A phenylalanine on a helix of the target, bacterial adenosylcobinamide kinase, meets several side chains of a 63-residue minibinder.

Target: MKSSKFKVQSSKKDPQPSPRDSRLIFVTGGCRSGKSKYALKLAESMNGRKLYLATGEPFDEEMAERIKKHKKERGNNWTTIEEPINVIDAVKKNKRCDVILLDCLTLWISNLLMKDSRLKKIIVNLISTCKHSKANIIIVSNEVGLGIVPDNELARKFRDIIGLANQRIAAASDDVYFVVSGIPLKIK

Starting binder: SEEEVFREAQRILRRSFRTGDAEEAVEAMDELVAEWERDNGRPMSPLGQLAIAAFQYIARNGQ

Here is the predicted structure of the unmutated complex.
Amino acid sequence: MKSSKFKVQSSKKDPQPSPRDSRLIFVTGGCRSGKSKYALKLAESMNGRKLYLATGEPFDEEMAERIKKHKKERGNNWTTIEEPINVIDAVKKNKRCDVILLDCLTLWISNLLMKDSRLKKIIVNLISTCKHSKANIIIVSNEVGLGIVPDNELARKFRDIIGLANQRIAAASDDVYFVVSGIPLKIK
Amino acid sequence: SEEEVFREAQRILRRSFRTGDAEEAVEAMDELVAEWERDNGRPMSPLGQLAIAAFQYIARNGQ
Repeated sequence: MKSSKFKVQSSKKDPQPSPRDSRLIFVTGGCRSGKSKYALKLAESMNGRKLYLATGEPFDEEMAERIKKHKKERGNNWTTIEEPINVIDAVKKNKRCDVILLDCLTLWISNLLMKDSRLKKIIVNLISTCKHSKANIIIVSNEVGLGIVPDNELARKFRDIIGLANQRIAAASDDVYFVVSGIPLKIK
Repeated sequence: SEEEVFREAQRILRRSFRTGDAEEAVEAMDELVAEWERDNGRPMSPLGQLAIAAFQYIARNGQ
């Protein structure tokens, strides 16, 4: 017995994305939770060409070394791109990638604060772009609700901005992992 | 000009990930803002203040 839910019109000017094998995956966790390491493990478990899309200048040398080691040992097809601002374009332009690891949403949003204040629209556009991509896309972001409450109002405001973005991404994702003390807990 | 402050704050944040010293990075960003405000005779814009606070938050809570 089952049935489905509502049916979406297809084959017209704005069709729903067809069912696809690729997935949007959200990996979140606190400071030093192991979230990026787990996201890399997920990406490595998938076949095909892989993009590490870093939203900061080369600040995560540990992740860069891990990716370089995996590429050398396994011969897999990793490419690294540093794109602090134009993440949506980078996803669109890398159509030949089968897996995209976006590390991380938190830093990306902070980079955008000086460029454009329309963060809600930008997050919606990222989601739409990811849902229309053929790639499996893994987005890493900080969990911000479980740490010590910041002692100033601007830091709390930024925390709230990240929390709302996390909610939007998680709602749109096919899978959501919360990584705690190095251990992933699948929560969606 | 606020964009130049933002770019320098990014460099400070990047160094803090290598050194592991978040509080040194936070203090350096505070000094960067104080210098800019002295030179310009006014506080940074609300959006600029938020952007710097975001980098200070990430220095303490990122990774």

That residue is target F158, and it lies against the binder's third helix. All structures and outcomes here are computational estimates, not measurements. Each round modifies the baseline, the best design so far, and substitutions are always in the binder.

## Round 1

Q: Binder Q10, in helix 1, hydrogen-bonds to target N111. What does Q10N do?

A: The substitution is computed to be neutral, so the baseline stays. Asparagine keeps the bond, suggesting that either amide can reach.

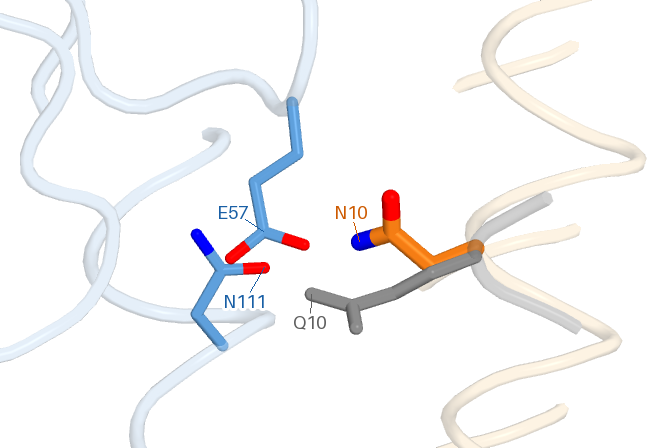
Q10N, with the old side chain gray, the new one orange, and target E57 and N111 blue. Throughout, dashed lines are the polar contacts of just the one model drawn; some don't hold up in repeat predictions, and the text doesn't count them.

## Round 2

Q: Binder G62, in a loop, grazes target C31 and N142. How does G62M fare?

A: Predicted binding hardly changes, and glycine stays. Methionine rests against target T106 and N142, but binder Y57 loses target V144, perhaps offsetting the gain.

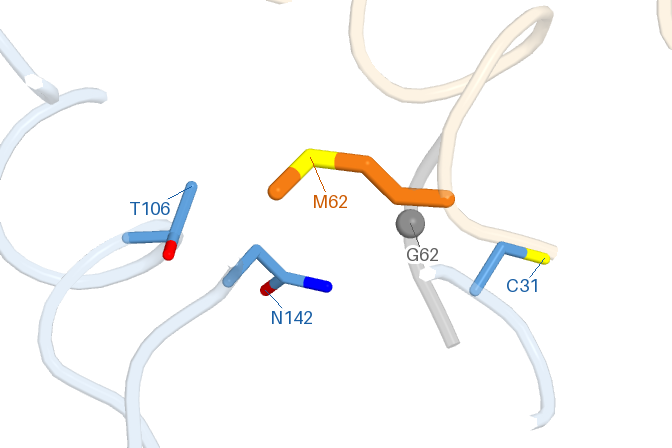
G62M beside target C31, T106 and N142.

## Round 3

Q: Binder E3, in helix 1, forms a salt bridge with target K115. What follows from E3D?

A: The computed result is a tie, and E3 remains. The shorter aspartate preserves both the charge and the bridge.

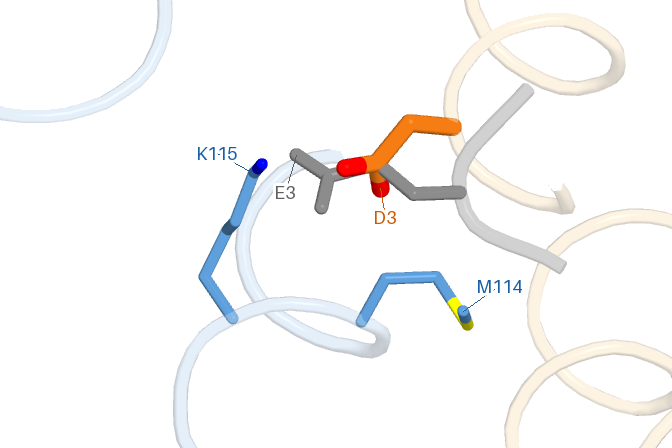
E3D near target M114 and K115.

## Round 4

Q: Binder R14, in helix 1, touches target E57 and P58 and forms a salt bridge with the former. What about R14L?

A: It is computed to be favorable and enters the baseline. Leucine gives up the bridge and lies against target G56 and E57. Exposed salt bridges compete with water, so compact nonpolar packing may be worth more here.

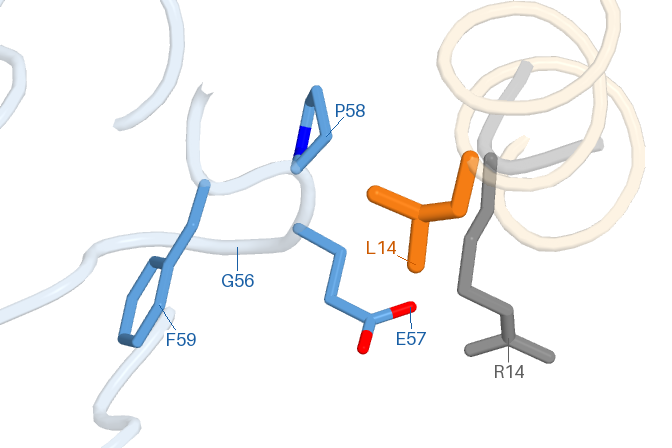
R14L with target G56, E57, P58 and F59.

## Round 5

Q: Binder L50, in helix 3, contacts target L113, L154 and K157. What does L50K do?

A: Lysine is computed to be strongly unfavorable and is dropped. No reliable complex is predicted, plausibly because a charge is costly among these leucines and beside another lysine.

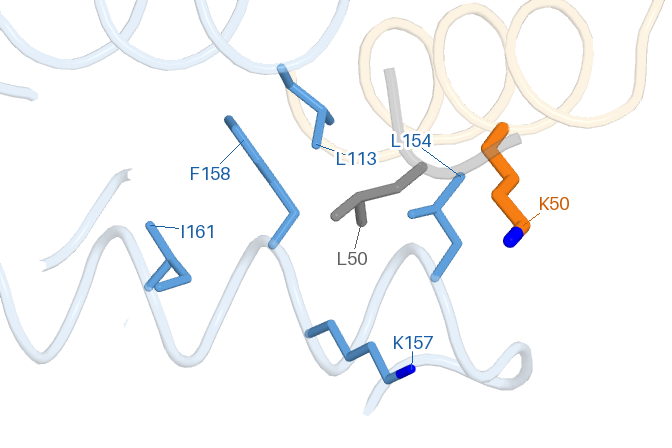
L50K among target L113, L154, K157 and F158.

## Round 6

Q: Binder F6 touches target N111 and M114, binder F55 meets target S110, and binder I58 contacts target T106, L107 and F158. How do F6Y, F55Y and I58R fare together?

A: The set is computed to be highly unfavorable, and the baseline holds. The binder's placement becomes uncertain. All three add polarity to packing side chains, which may hinder burial, but none is tested alone.

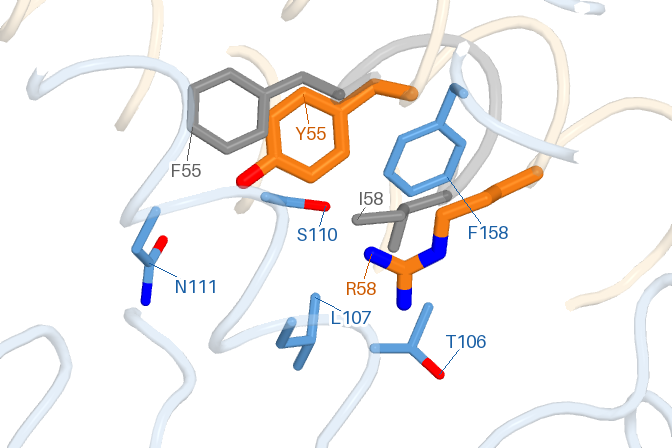
I58R and F55Y with target T106, L107, S110 and F158.

## Round 7

Q: Binder L50 still sits against target L113, L154 and K157. What happens with L50F?

A: Computed to be unfavorable, it is set aside. The model settles on no dependable arrangement. Since lysine also loses, this position probably needs leucine's shape as well as its nonpolar character.

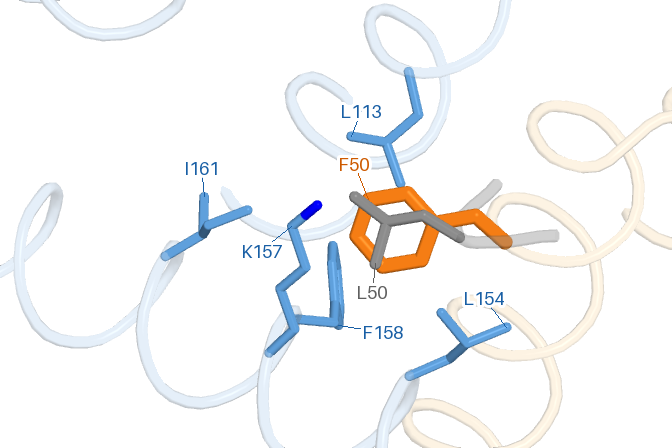
L50F among target L113, L154, K157 and F158.

## Round 8

Q: Binder L14 touches target G56 and E57, binder F17 has no consistent partner, and binder R60 brushes target C31. What do L14R, F17D and R60V do?

A: Together they are computed to be unfavorable and are not kept. Arginine meets target P58 and valine meets target I148. Binder N61 gains target G147 and a hydrogen bond to the I148 backbone, while binder Y57 loses target V144. Reversing round 4 may contribute, though the effects cannot be separated.

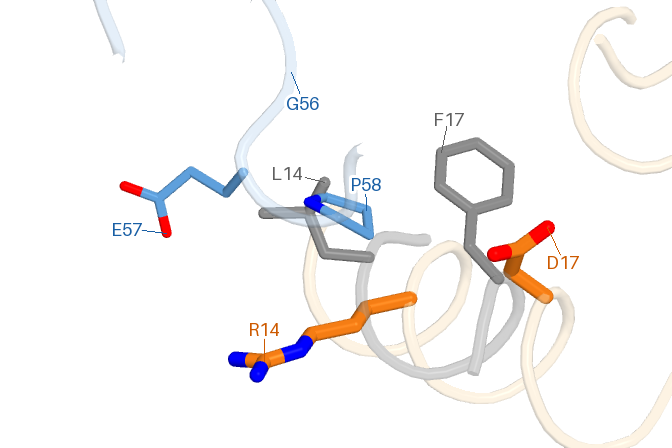
L14R and F17D with target G56, E57 and P58.

## Round 9

Q: Binder F6 rests on target N111 and M114. Binder L47 only skims target L113 and M114, as binder G62 does target K35 and N142. What comes of F6L, L47Q and G62M?

A: The trio is computed to be strongly favorable and becomes the baseline. Leucine keeps target M114. Glutamine hydrogen-bonds to the backbone of target L113 and K115 and contacts K115 and D116, while methionine meets target T106, N142 and V144.

Binder A51 and F55 gain target L113 and M114, respectively. Binder Y57 loses target V144, and binder N61 and Q63 lose backbone hydrogen bonds to target N142 and R32. Glutamine may anchor helix 3 through bonds that leucine cannot make, but credit belongs to the set; G62M alone is neutral in round 2.

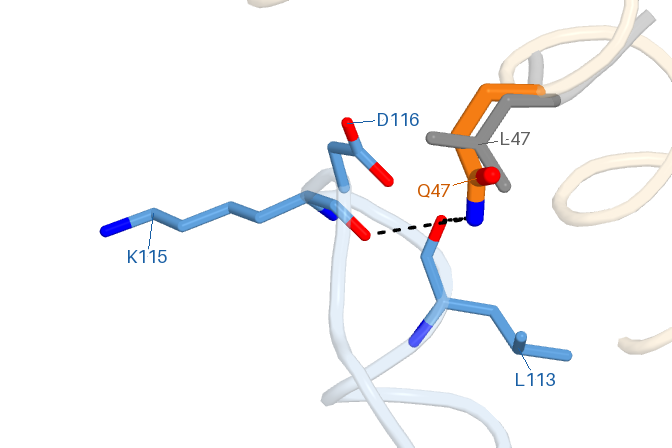
L47Q beside target L113, K115 and D116.

## Round 10

Q: Binder F17 now contacts target F59, binder L50 meets target L113 and K157, and binder Y57 lies against target P150, F158 and R159. What about F17Y, L50F and Y57I?

A: This combination is computed to be very unfavorable and is discarded. Its contacts cannot be assigned reliably. L50F already loses alone, and removing the ring at position 57 may cost further packing.

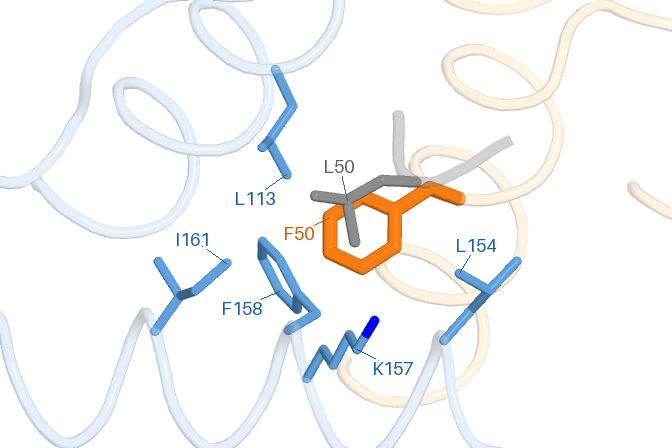
L50F with target L113, K157 and F158.

## Round 11

Q: Binder M62 touches target T106, N142 and V144. How does M62L fare?

A: Leucine is computed to be favorable and is carried forward. It retains only target N142 and V144, so contacts alone do not explain the gain. A less flexible side chain may be cheaper to hold in place.

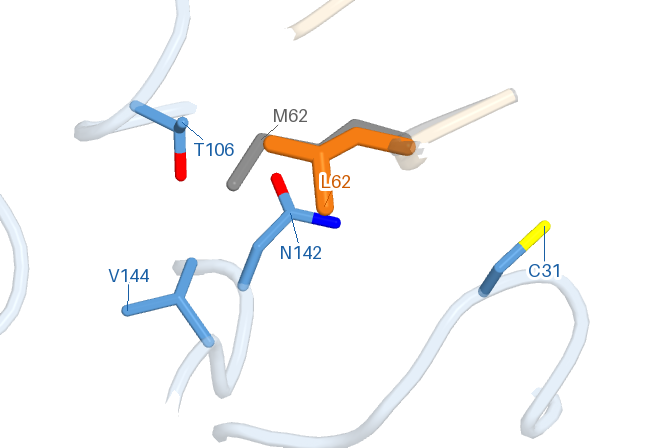
M62L near target T106, N142 and V144.

## Round 12

Q: Binder N61, in helix 3, makes glancing contact with target C31. What does N61Y do?

A: The computed outcome is level with the baseline, which stands. Tyrosine reaches target I148 and P150, and binder Y57 gains target A155. Why this added packing brings no benefit is unclear.

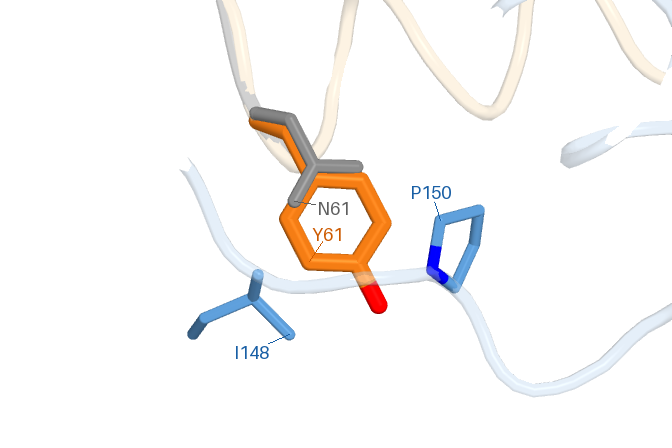
N61Y beside target I148 and P150.

## Round 13

Q: Binder F17, in helix 1, now grazes target L107. What follows from F17L?

A: It is computed to make little difference and is not adopted. Leucine likewise skims L107, while binder L14 loses target E57. Position 17 appears peripheral.

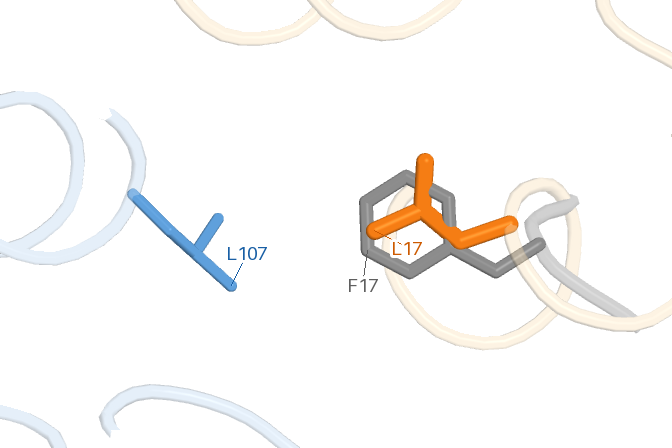
F17L near target L107.

## Round 14

Q: Binder Q10 hydrogen-bonds to target N111, binder Q47 bonds to the backbone of target L113 and K115, and binder A54 touches target F158. How do Q10N, Q47R and A54Y fare?

A: They are computed to be sharply unfavorable, leaving the baseline intact. No trustworthy binding geometry emerges. Because Q10N is neutral in round 1, likelier causes are tyrosine crowding target F158 or the loss of Q47's bonds.

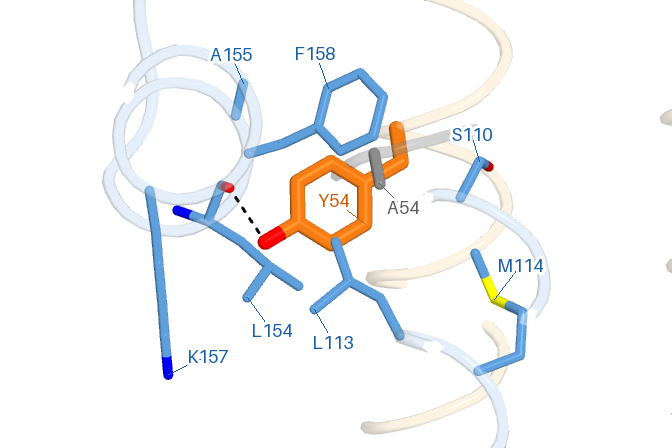
A54Y among target S110, L113, M114 and F158.

## Round 15

Q: Binder A51, in helix 3, sits against target L113 and M114. What happens with A51W?

A: Alanine stays, as tryptophan is computed to be strongly unfavorable. The binder cannot be placed with confidence. Probably the surfaces approach too closely here to admit a double ring.

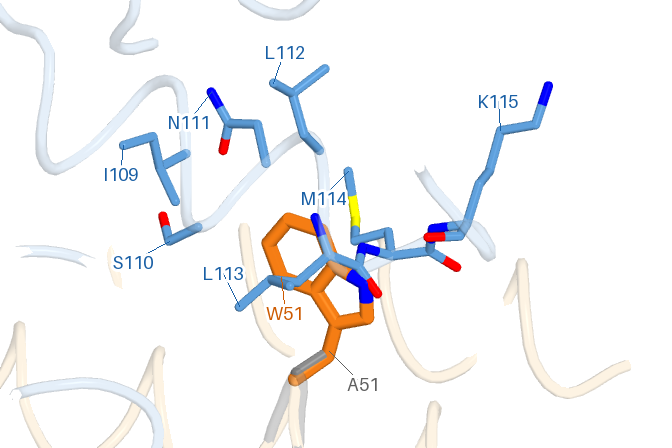
A51W overlaid on the earlier design's pose, near target S110, L113 and M114.

## Round 16

Q: Binder Q47 bonds to the backbone of target L113 and K115, binder A53 touches target L154, and binder Y57 meets target P150, F158 and R159. What do Q47W, A53I and Y57M do?

A: The group is computed to be highly unfavorable and is rejected. Its modelled complex is too uncertain to interpret. Lost hydrogen bonds, crowding and lost aromatic packing are all possible causes.

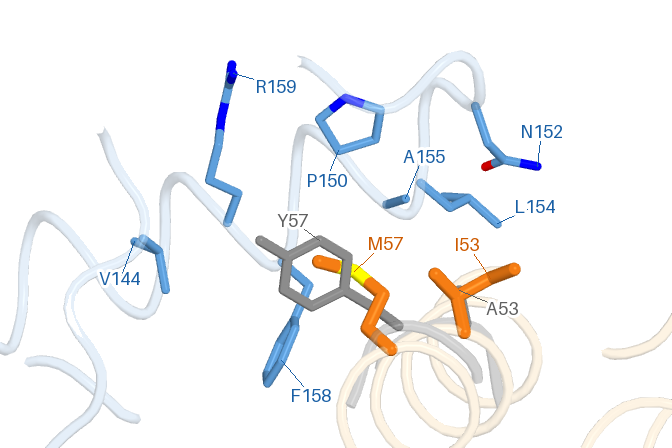
Y57M and A53I with target P150, L154, F158 and R159.

## Round 17

Q: Binder R18 contacts target P58, binder Q47 bonds to the backbone of target L113 and K115, and binder I58 touches target F158. What about R18L, Q47F and I58L?

A: These are computed to be very unfavorable, so the baseline remains. The prediction offers no firm placement. Phenylalanine cannot make glutamine's hydrogen bonds, though either leucine could also contribute.

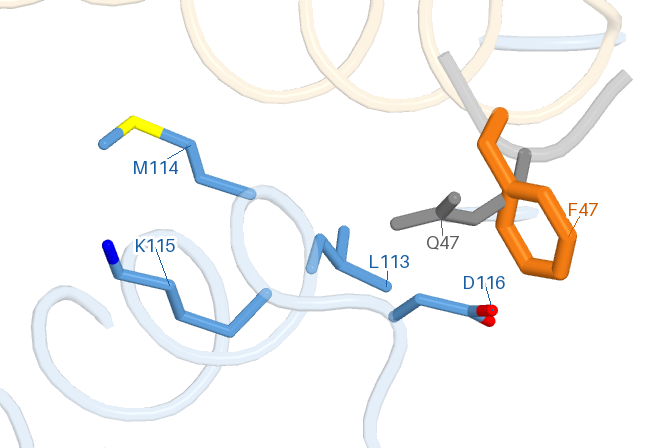
Q47F beside target L113, M114, K115 and D116.

## What the predictions favor

The best design comes from round 11. It carries F6L, R14L, L47Q and G62L and is computed to be far more favorable than the start.

Final binder: SEEEVLREAQRILLRSFRTGDAEEAVEAMDELVAEWERDNGRPMSPQGQLAIAAFQYIARNLQ

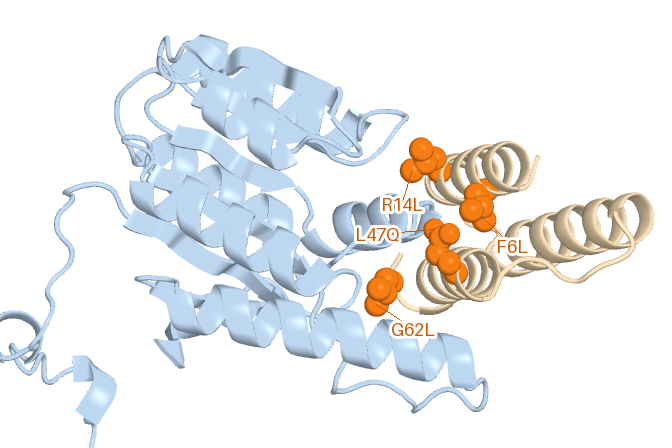
The final complex, with the target pale blue, the binder pale orange and side chains that differ from the start as orange spheres.

The predictions favor a closely fitted, largely nonpolar helix 3. Binder A54, Y57 and I58 surround target F158, binder L50, A51 and F55 cover target S110, L113 and M114, and binder A53 meets target L154. The evidence is clearest for leucine at 50 and a small side chain at 51, since the others are varied only in groups.

Around this core, the predictions favor leucine at 14 against target G56 to P58, and at 62 against target N142 and V144. Either amide at 10 serves target N111. Glutamine at 47, bonding to the target backbone, and leucine at 6, on target M114, are supported as part of a set.

They disfavor lysine or phenylalanine at 50 and bulk at 51. With less certainty about the cause, they also disfavor sets that make the core more polar, enlarge its alanines or replace binder Q47 or Y57. Extra contacts at the edge, as at binder position 61, need not improve predicted binding.